The site on TsaE, a tRNA threonylcarbamoyladenosine biosynthesis protein from Bacteroidota, mixes acidic side chains with tyrosines and other hydrophobic groups. A binder has to cover the nonpolar surface while leaving the carboxylates either water or a polar partner. All structures and binding effects here are predictions from modelled interfaces, not measurements.

The target sequence is: MKIEIPDISALPRAAEEFVGAMGQRCVFAFYGKMGAGKTTLIKAICAALHIEDTVNSPTFSIVNEYCRADNGEAVFHFDFYRIKTLKEVYDMGIEEYFYSGSICLIEWPELIEPLLPDDAVRVSIVENADGSRTVEL

The first lead is an 83-residue helical minibinder: DLEYLLHLIARHESARREFPAAEREYLRHGGELSEKSPYRRSGSRAARYYRRRYFRVRRRLLALQRAILEIGRKVEREARANQ

Folding the sequences together gives this model.
């Protein structure tokens, strides 16, 4: 499935398409170059999931937990950019998130590939030559 | 990997030991087993504490069960591939 994002004004519609395509899948691993728009897209997805909190990359905490206002369910946002070892991730109890049944939105999944669930969805974000983005899942 | 699986099993046993007390205190402070969310604001400070503890332990227990099943299958597949 591909979602085209011509410019930032299309971001809310793209996020709604993404949420509509999630189905029962919970763990979404976002791949793309720095500056491709991963965090920006994740913020829009969180808005589409009715998260009222301010969403920022969890640079220091590795994970932020949010609550959907519409149903009370948790959403977890990860950024693994700063980890040094897989043991750090083991020690934080990552299974409590990835196997929780709650939505997990993961930046920099490359660093924790062996720990991703088998059914994790690989989401790619590519900046096109004209400045638009293509999201593939 | 087998090392990670053993880690998960140990954590599962710890959560299993904690759960009866967490559930008992939750019920004692007005909790209901049909309740799905830790975020209800009503109740005393103690009721909110035991509510959060109950849902934390419950989430951990369920997640560990799922993780053990998936990682166990991975370890089993790897063992067969090496035969």
């Amino acid at each position: 499935m591909k979602i085209e994002i011509p410019d930032i004004s299309a971001l809310p519609r793209a996020a709604e398409e993404f949420v509509g395509a999630m189905g029962q899948r919970c763990v979404f691993a976002f791949y793309g170059k720095m500056g491709a728009g991963k965090t920006t897209l994740i913020k829009a997805i969180c808005a589409a999931l009715h998260i009222e909190d301010t969403v920022n990359s969890p640079t220091f905490s590795i994970v932020n937990e949010y609550c959907r206002a519409d149903n009370g369910e948790a959403v977890f946002h990860f950024d693994f950019y700063r980890i040094k070892t897989l043991k750090e991730v083991y020690d934080m109890g990552i299974e409590e998130y990835f196997y929780s049944g709650s939505i997990c939105l993961i930046e920099w999944p490359e660093l924790i590939e062996p720990l991703l669930p088998d059914d994790a969805v690989r989401v790619s974000i590519v900046e096109n030559a004209d400045g638009s983005r293509t999201v593939e899942l | 990997d087998l090392e990670y699986l053993l880690h998960l099993i140990a954590r599962h046993e710890s959560a299993r030991r904690e759960f009866p007390a967490a559930e008992r205190e939750y019920l004692r402070h007005g909790g209901e087993l049909s309740e799905k969310s830790p975020y209800r604001r009503s109740g005393s400070r103690a009721a909110r504490y035991y509510r959060r503890r109950y849902f934390r332990v419950r989430r951990r227990l369920l997640a560990l069960q799922r993780a053990i099943l998936e990682i166990g299958r991975k370890v089993e597949r790897e063992a067969r591939a090496n035969q």

Together, A63K and R66L are predicted to loosen the binder's hold on the target. In the current lead, Ala63 rests against target Glu96 and Tyr99, and Arg66 hydrogen-bonds to the target backbone at Tyr99 and Ser100. The mutant cannot be placed reliably. Crowding by lysine or the loss of those bonds could be responsible, but the pair does not separate them.

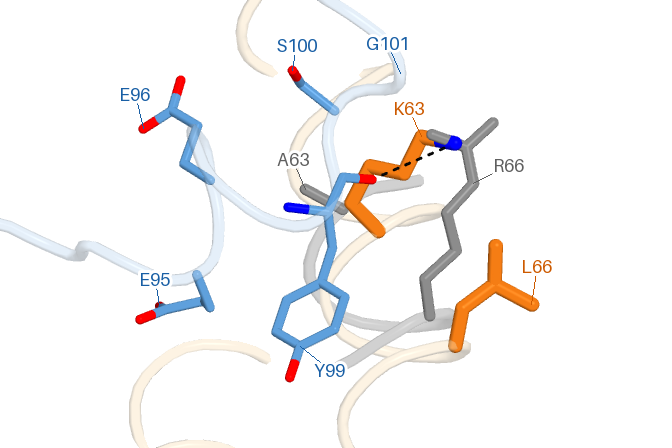
A63K and R66L near target Glu96, Tyr99 and Ser100, with old side chains gray, new ones orange and target residues blue. In every panel, a dashed line is a polar contact in that particular model; the text follows the consensus of the predictions, so the two can differ.

With L8Q and R11A, affinity is expected to decrease. Binder Leu8 touches target Glu95, while binder Arg11 forms salt bridges with target Glu95 and Glu96. No dependable bound structure emerges after the changes. Losing the positive charge is a plausible cause, though the glutamine may contribute.

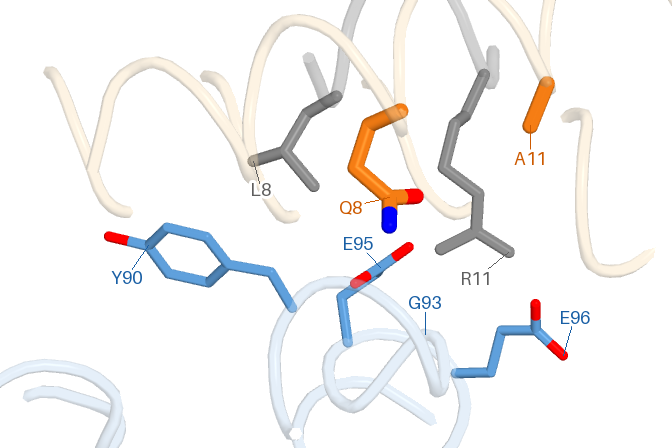
L8Q and R11A laid onto the earlier pose, near target Glu95 and Glu96.

In the presence of A67V, modelled binding appears unaffected. Valine meets target Glu95 and Tyr99 just as alanine does, which suggests room for a slightly larger side chain but no reward for it. The current lead keeps alanine.

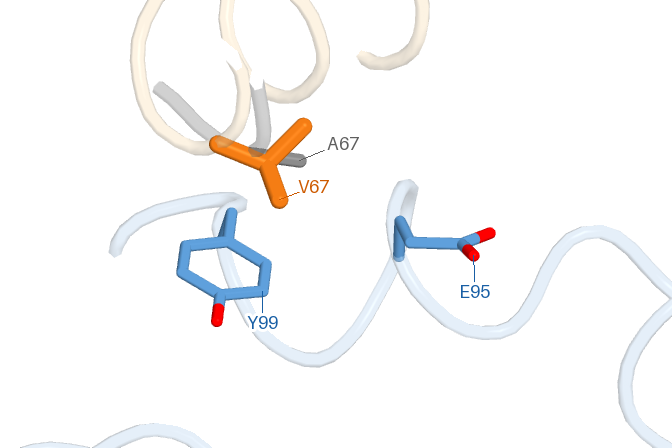
A67V beside target Glu95 and Tyr99.

Relative to the current lead, R11N is predicted to disfavor complex formation. This mutation isolates binder Arg11, and the mutant's position on the target is uncertain. Asparagine is polar but short and neutral, so it probably cannot replace the salt bridges to target Glu95 and Glu96.

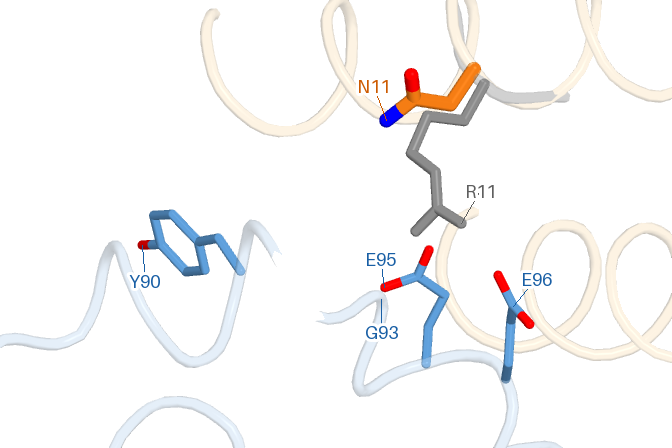
R11N superimposed on the earlier pose, with target Gly93, Glu95 and Glu96.

Y39A leaves the computed hold about as it was. Tyr39, in a binder loop, hydrogen-bonds to target Glu65 and touches target Cys67, whereas alanine makes no lasting contact. The ring may be dispensable, or new contacts such as binder His7 with target Tyr90 may compensate. Tyrosine stays.

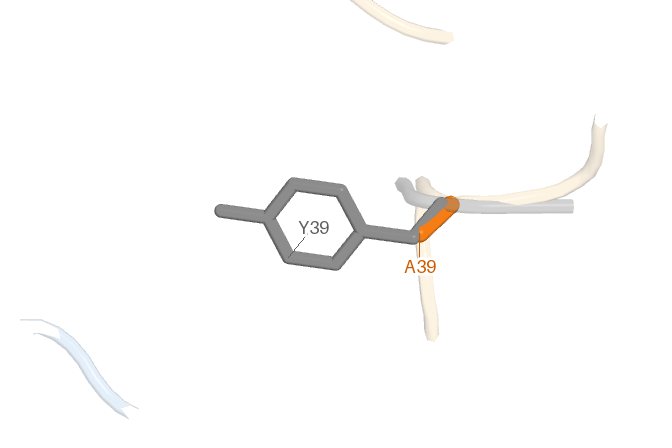
Y39A, with the old binder laid onto the new pose.

With S37T, predicted affinity stays roughly put. Either side chain in this binder loop only grazes target Gly72, so the extra methyl group seems to have little to engage, and serine is retained.

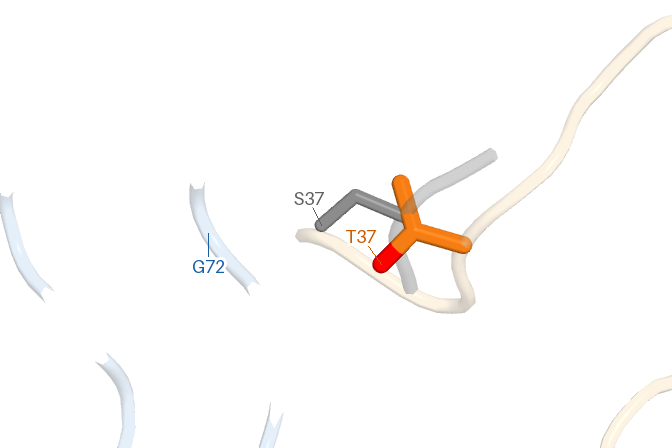
S37T next to target Gly72.

In the presence of E70H, computed binding appears unchanged. Binder Glu70 hydrogen-bonds to target Tyr99 and the backbone of target Asp118, but sits near the negative charges of target Asp118 and Asp119. Histidine still touches that tyrosine and Asp118 while shedding both the bonds and the repulsion, effects that may cancel. The starting design remains the current lead.

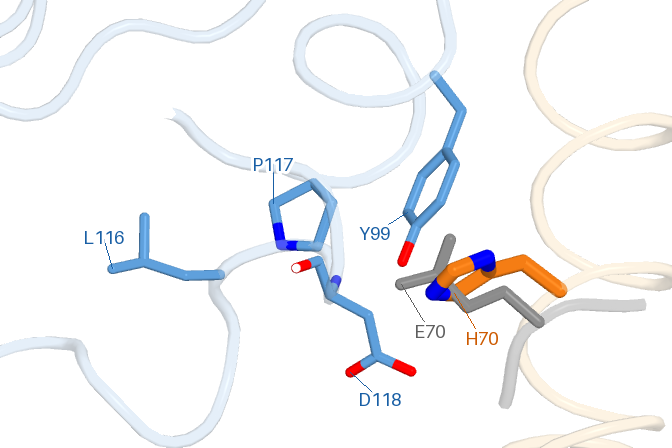
E70H among target Tyr99, Pro117 and Asp118.

Relative to the current lead, L64T seems to favor complex formation in the model. Both residues lie against target Glu95 from the binder's second helix, and the smaller, polar threonine may be a better neighbor for a carboxylate. Elsewhere, binder Glu3 and His7 gain hydrogen bonds to target Tyr90, while some contacts lapse, including binder Ala63 with target Tyr99. This mutant becomes the current lead.

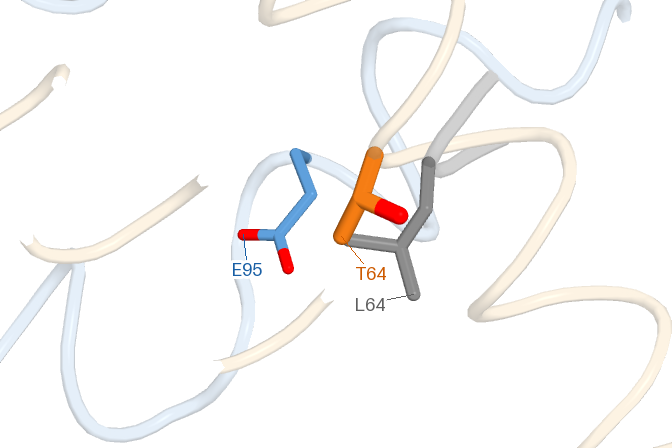
L64T beside target Glu95.

E3M leaves the predicted hold much as it was. Glu3, in the binder's first helix, hydrogen-bonds to target Tyr90, which methionine merely brushes. That bond therefore seems to add little, and the mutation is not carried forward.

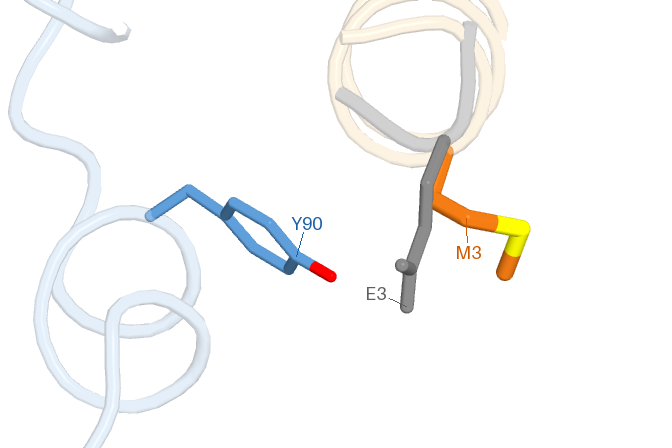
E3M near target Tyr90.

With R11V, affinity is expected to fall sharply. Valine has neither the reach nor the charge that lets binder Arg11 pair with target Glu95 and Glu96, which probably explains why the mutant finds no convincing bound arrangement.

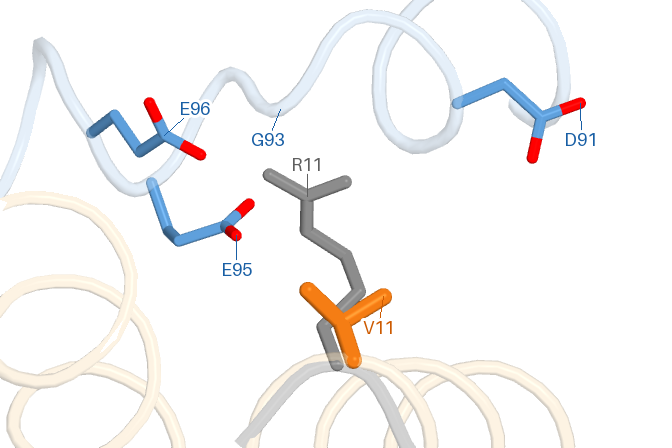
R11V laid onto the earlier pose, near target Asp91, Glu95 and Glu96.

In the presence of R11N, now on the lead carrying Thr64, modelled binding appears greatly diminished. Again no reliable placement emerges without the arginine's salt bridges. Polar and nonpolar replacements both fare badly, pointing to a need for a long cationic side chain.

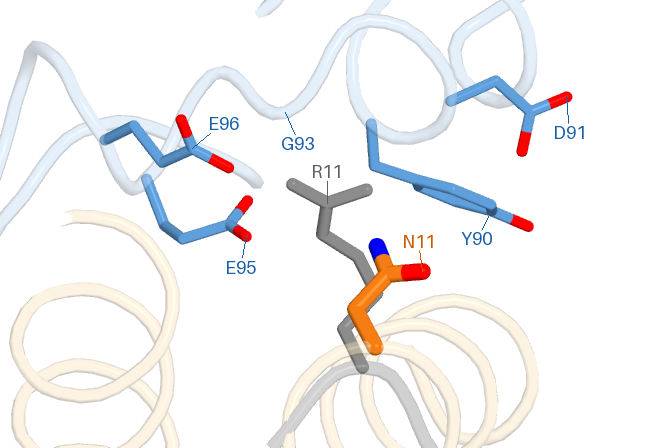
R11N overlaid on the earlier pose, with target Tyr90, Asp91, Glu95 and Glu96.

Relative to the current lead, D1M is predicted to favor complex formation. Aspartate at the binder's N-terminus scarcely reaches target Pro114, whereas methionine settles against it, and binder Lys74 gains a hydrogen bond to that proline's backbone. A flexible nonpolar chain probably suits the ring better than a carboxylate does. D1M joins L64T in the current lead.

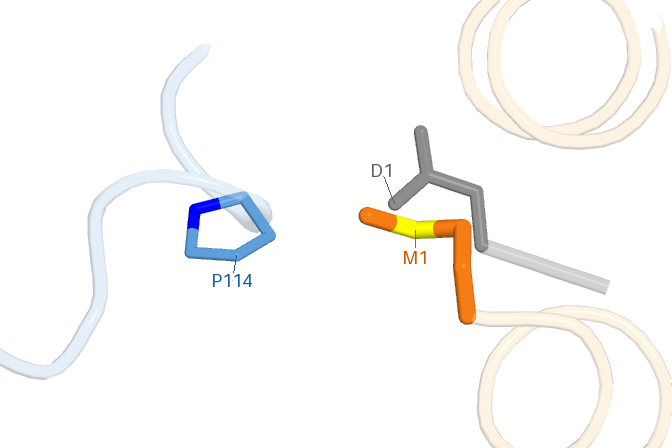
D1M next to target Pro114.

T64L leaves the modelled hold looser. Leucine still meets target Glu95, but binder Ala63 trades contact with target Glu95 and Glu96 for target Tyr99. Binder Glu3 also loses its bond to target Tyr90, although E3M suggests this matters little. The reversal supports a preference for threonine, which stays.

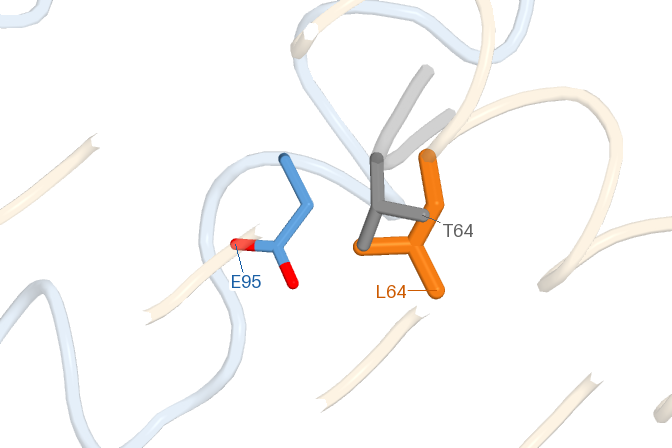
T64L alongside target Glu95.

With E70R, predicted affinity decreases. Arginine might seem a natural partner for target Asp118, yet it forms no salt bridge there and touches only target Tyr99, giving up glutamate's contacts with target Pro117 and Asp118. Since histidine is tolerated, fit may matter more here than charge. Glutamate is retained.

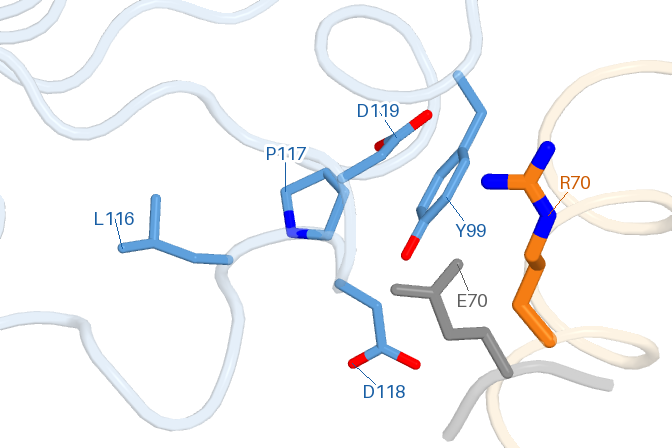
E70R among target Tyr99, Pro117, Asp118 and Asp119.

In the presence of L8A, computed binding appears enhanced. Alanine keeps leucine's contact with target Glu95, while binder Tyr4 now reaches target Ile94 and Glu95, and binder Arg11 meets target Gly93. Less bulk may let the first helix seat more closely, even though the second loses some contacts. The mutation enters the current lead.

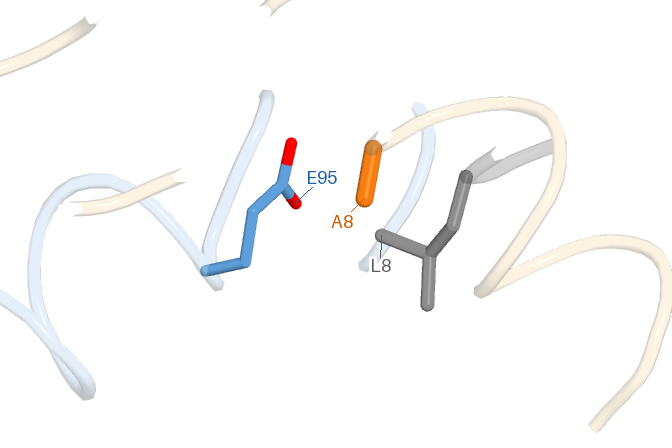
L8A beside target Glu95.

Relative to the current lead, L69P and R73K together are predicted to favor complex formation. Neither binder position makes steady contact with the target before or after. Binder Thr64 regains target Glu95 and binder Lys74 regains its bond to target Pro114, while binder Glu70 loses its hydrogen bonds. These shifts do not clearly explain the result, especially as proline usually strains a helix. Both mutations are kept, and neither can be credited alone.

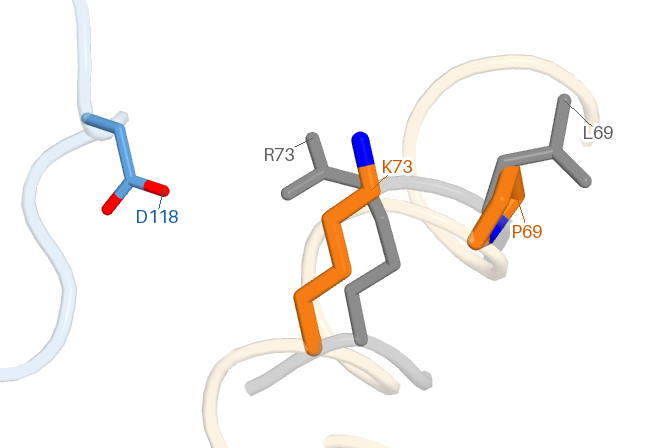
L69P and R73K, shown with target Asp118.

The best design overall carries D1M, L8A, L64T, L69P and R73K, and is predicted to bind far better than the start, with a confidently modelled interface.

Its sequence is: MLEYLLHAIARHESARREFPAAEREYLRHGGELSEKSPYRRSGSRAARYYRRRYFRVRRRLLATQRAIPEIGKKVEREARANQ

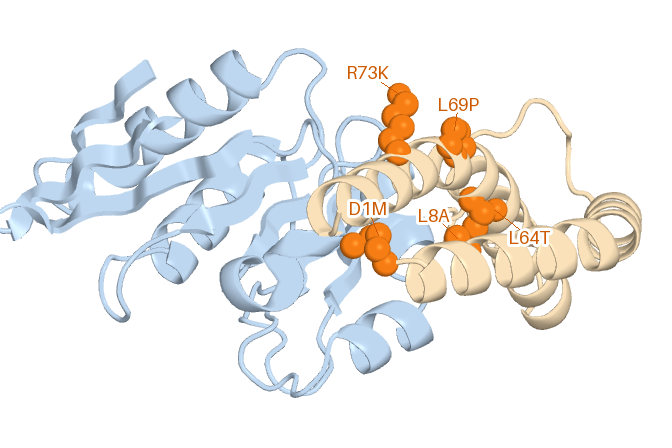
The whole final complex, with the target pale blue, the binder pale orange and side chains that differ from the start as orange spheres.

Above all, the predictions favor arginine at binder position 11, pairing with target Glu95 and Glu96. Around that acidic pair they favor compact binder residues, with alanine at 8 and threonine at 64 each preferred to leucine, and either alanine or valine accepted at 67. At the edge, they prefer methionine to aspartate at binder position 1, against target Pro114.

The final model also sets binder Tyr4 against target Tyr90, Ile94 and Leu115, and binder Arg66 along the target backbone at Tyr99 and Ser100. Salt bridges join binder Arg59 to target Glu65, binder Arg60 to target Glu96, and binder Lys74 and Arg77 to target Asp118, though none of these binder residues is tested alone. Binder positions 3, 37 and 39 tolerate the substitutions tried. The predictions argue against short neutral residues at binder position 11, against combining A63K with R66L, and against arginine at binder position 70, where a nearby target acid is not enough to make a positive charge useful.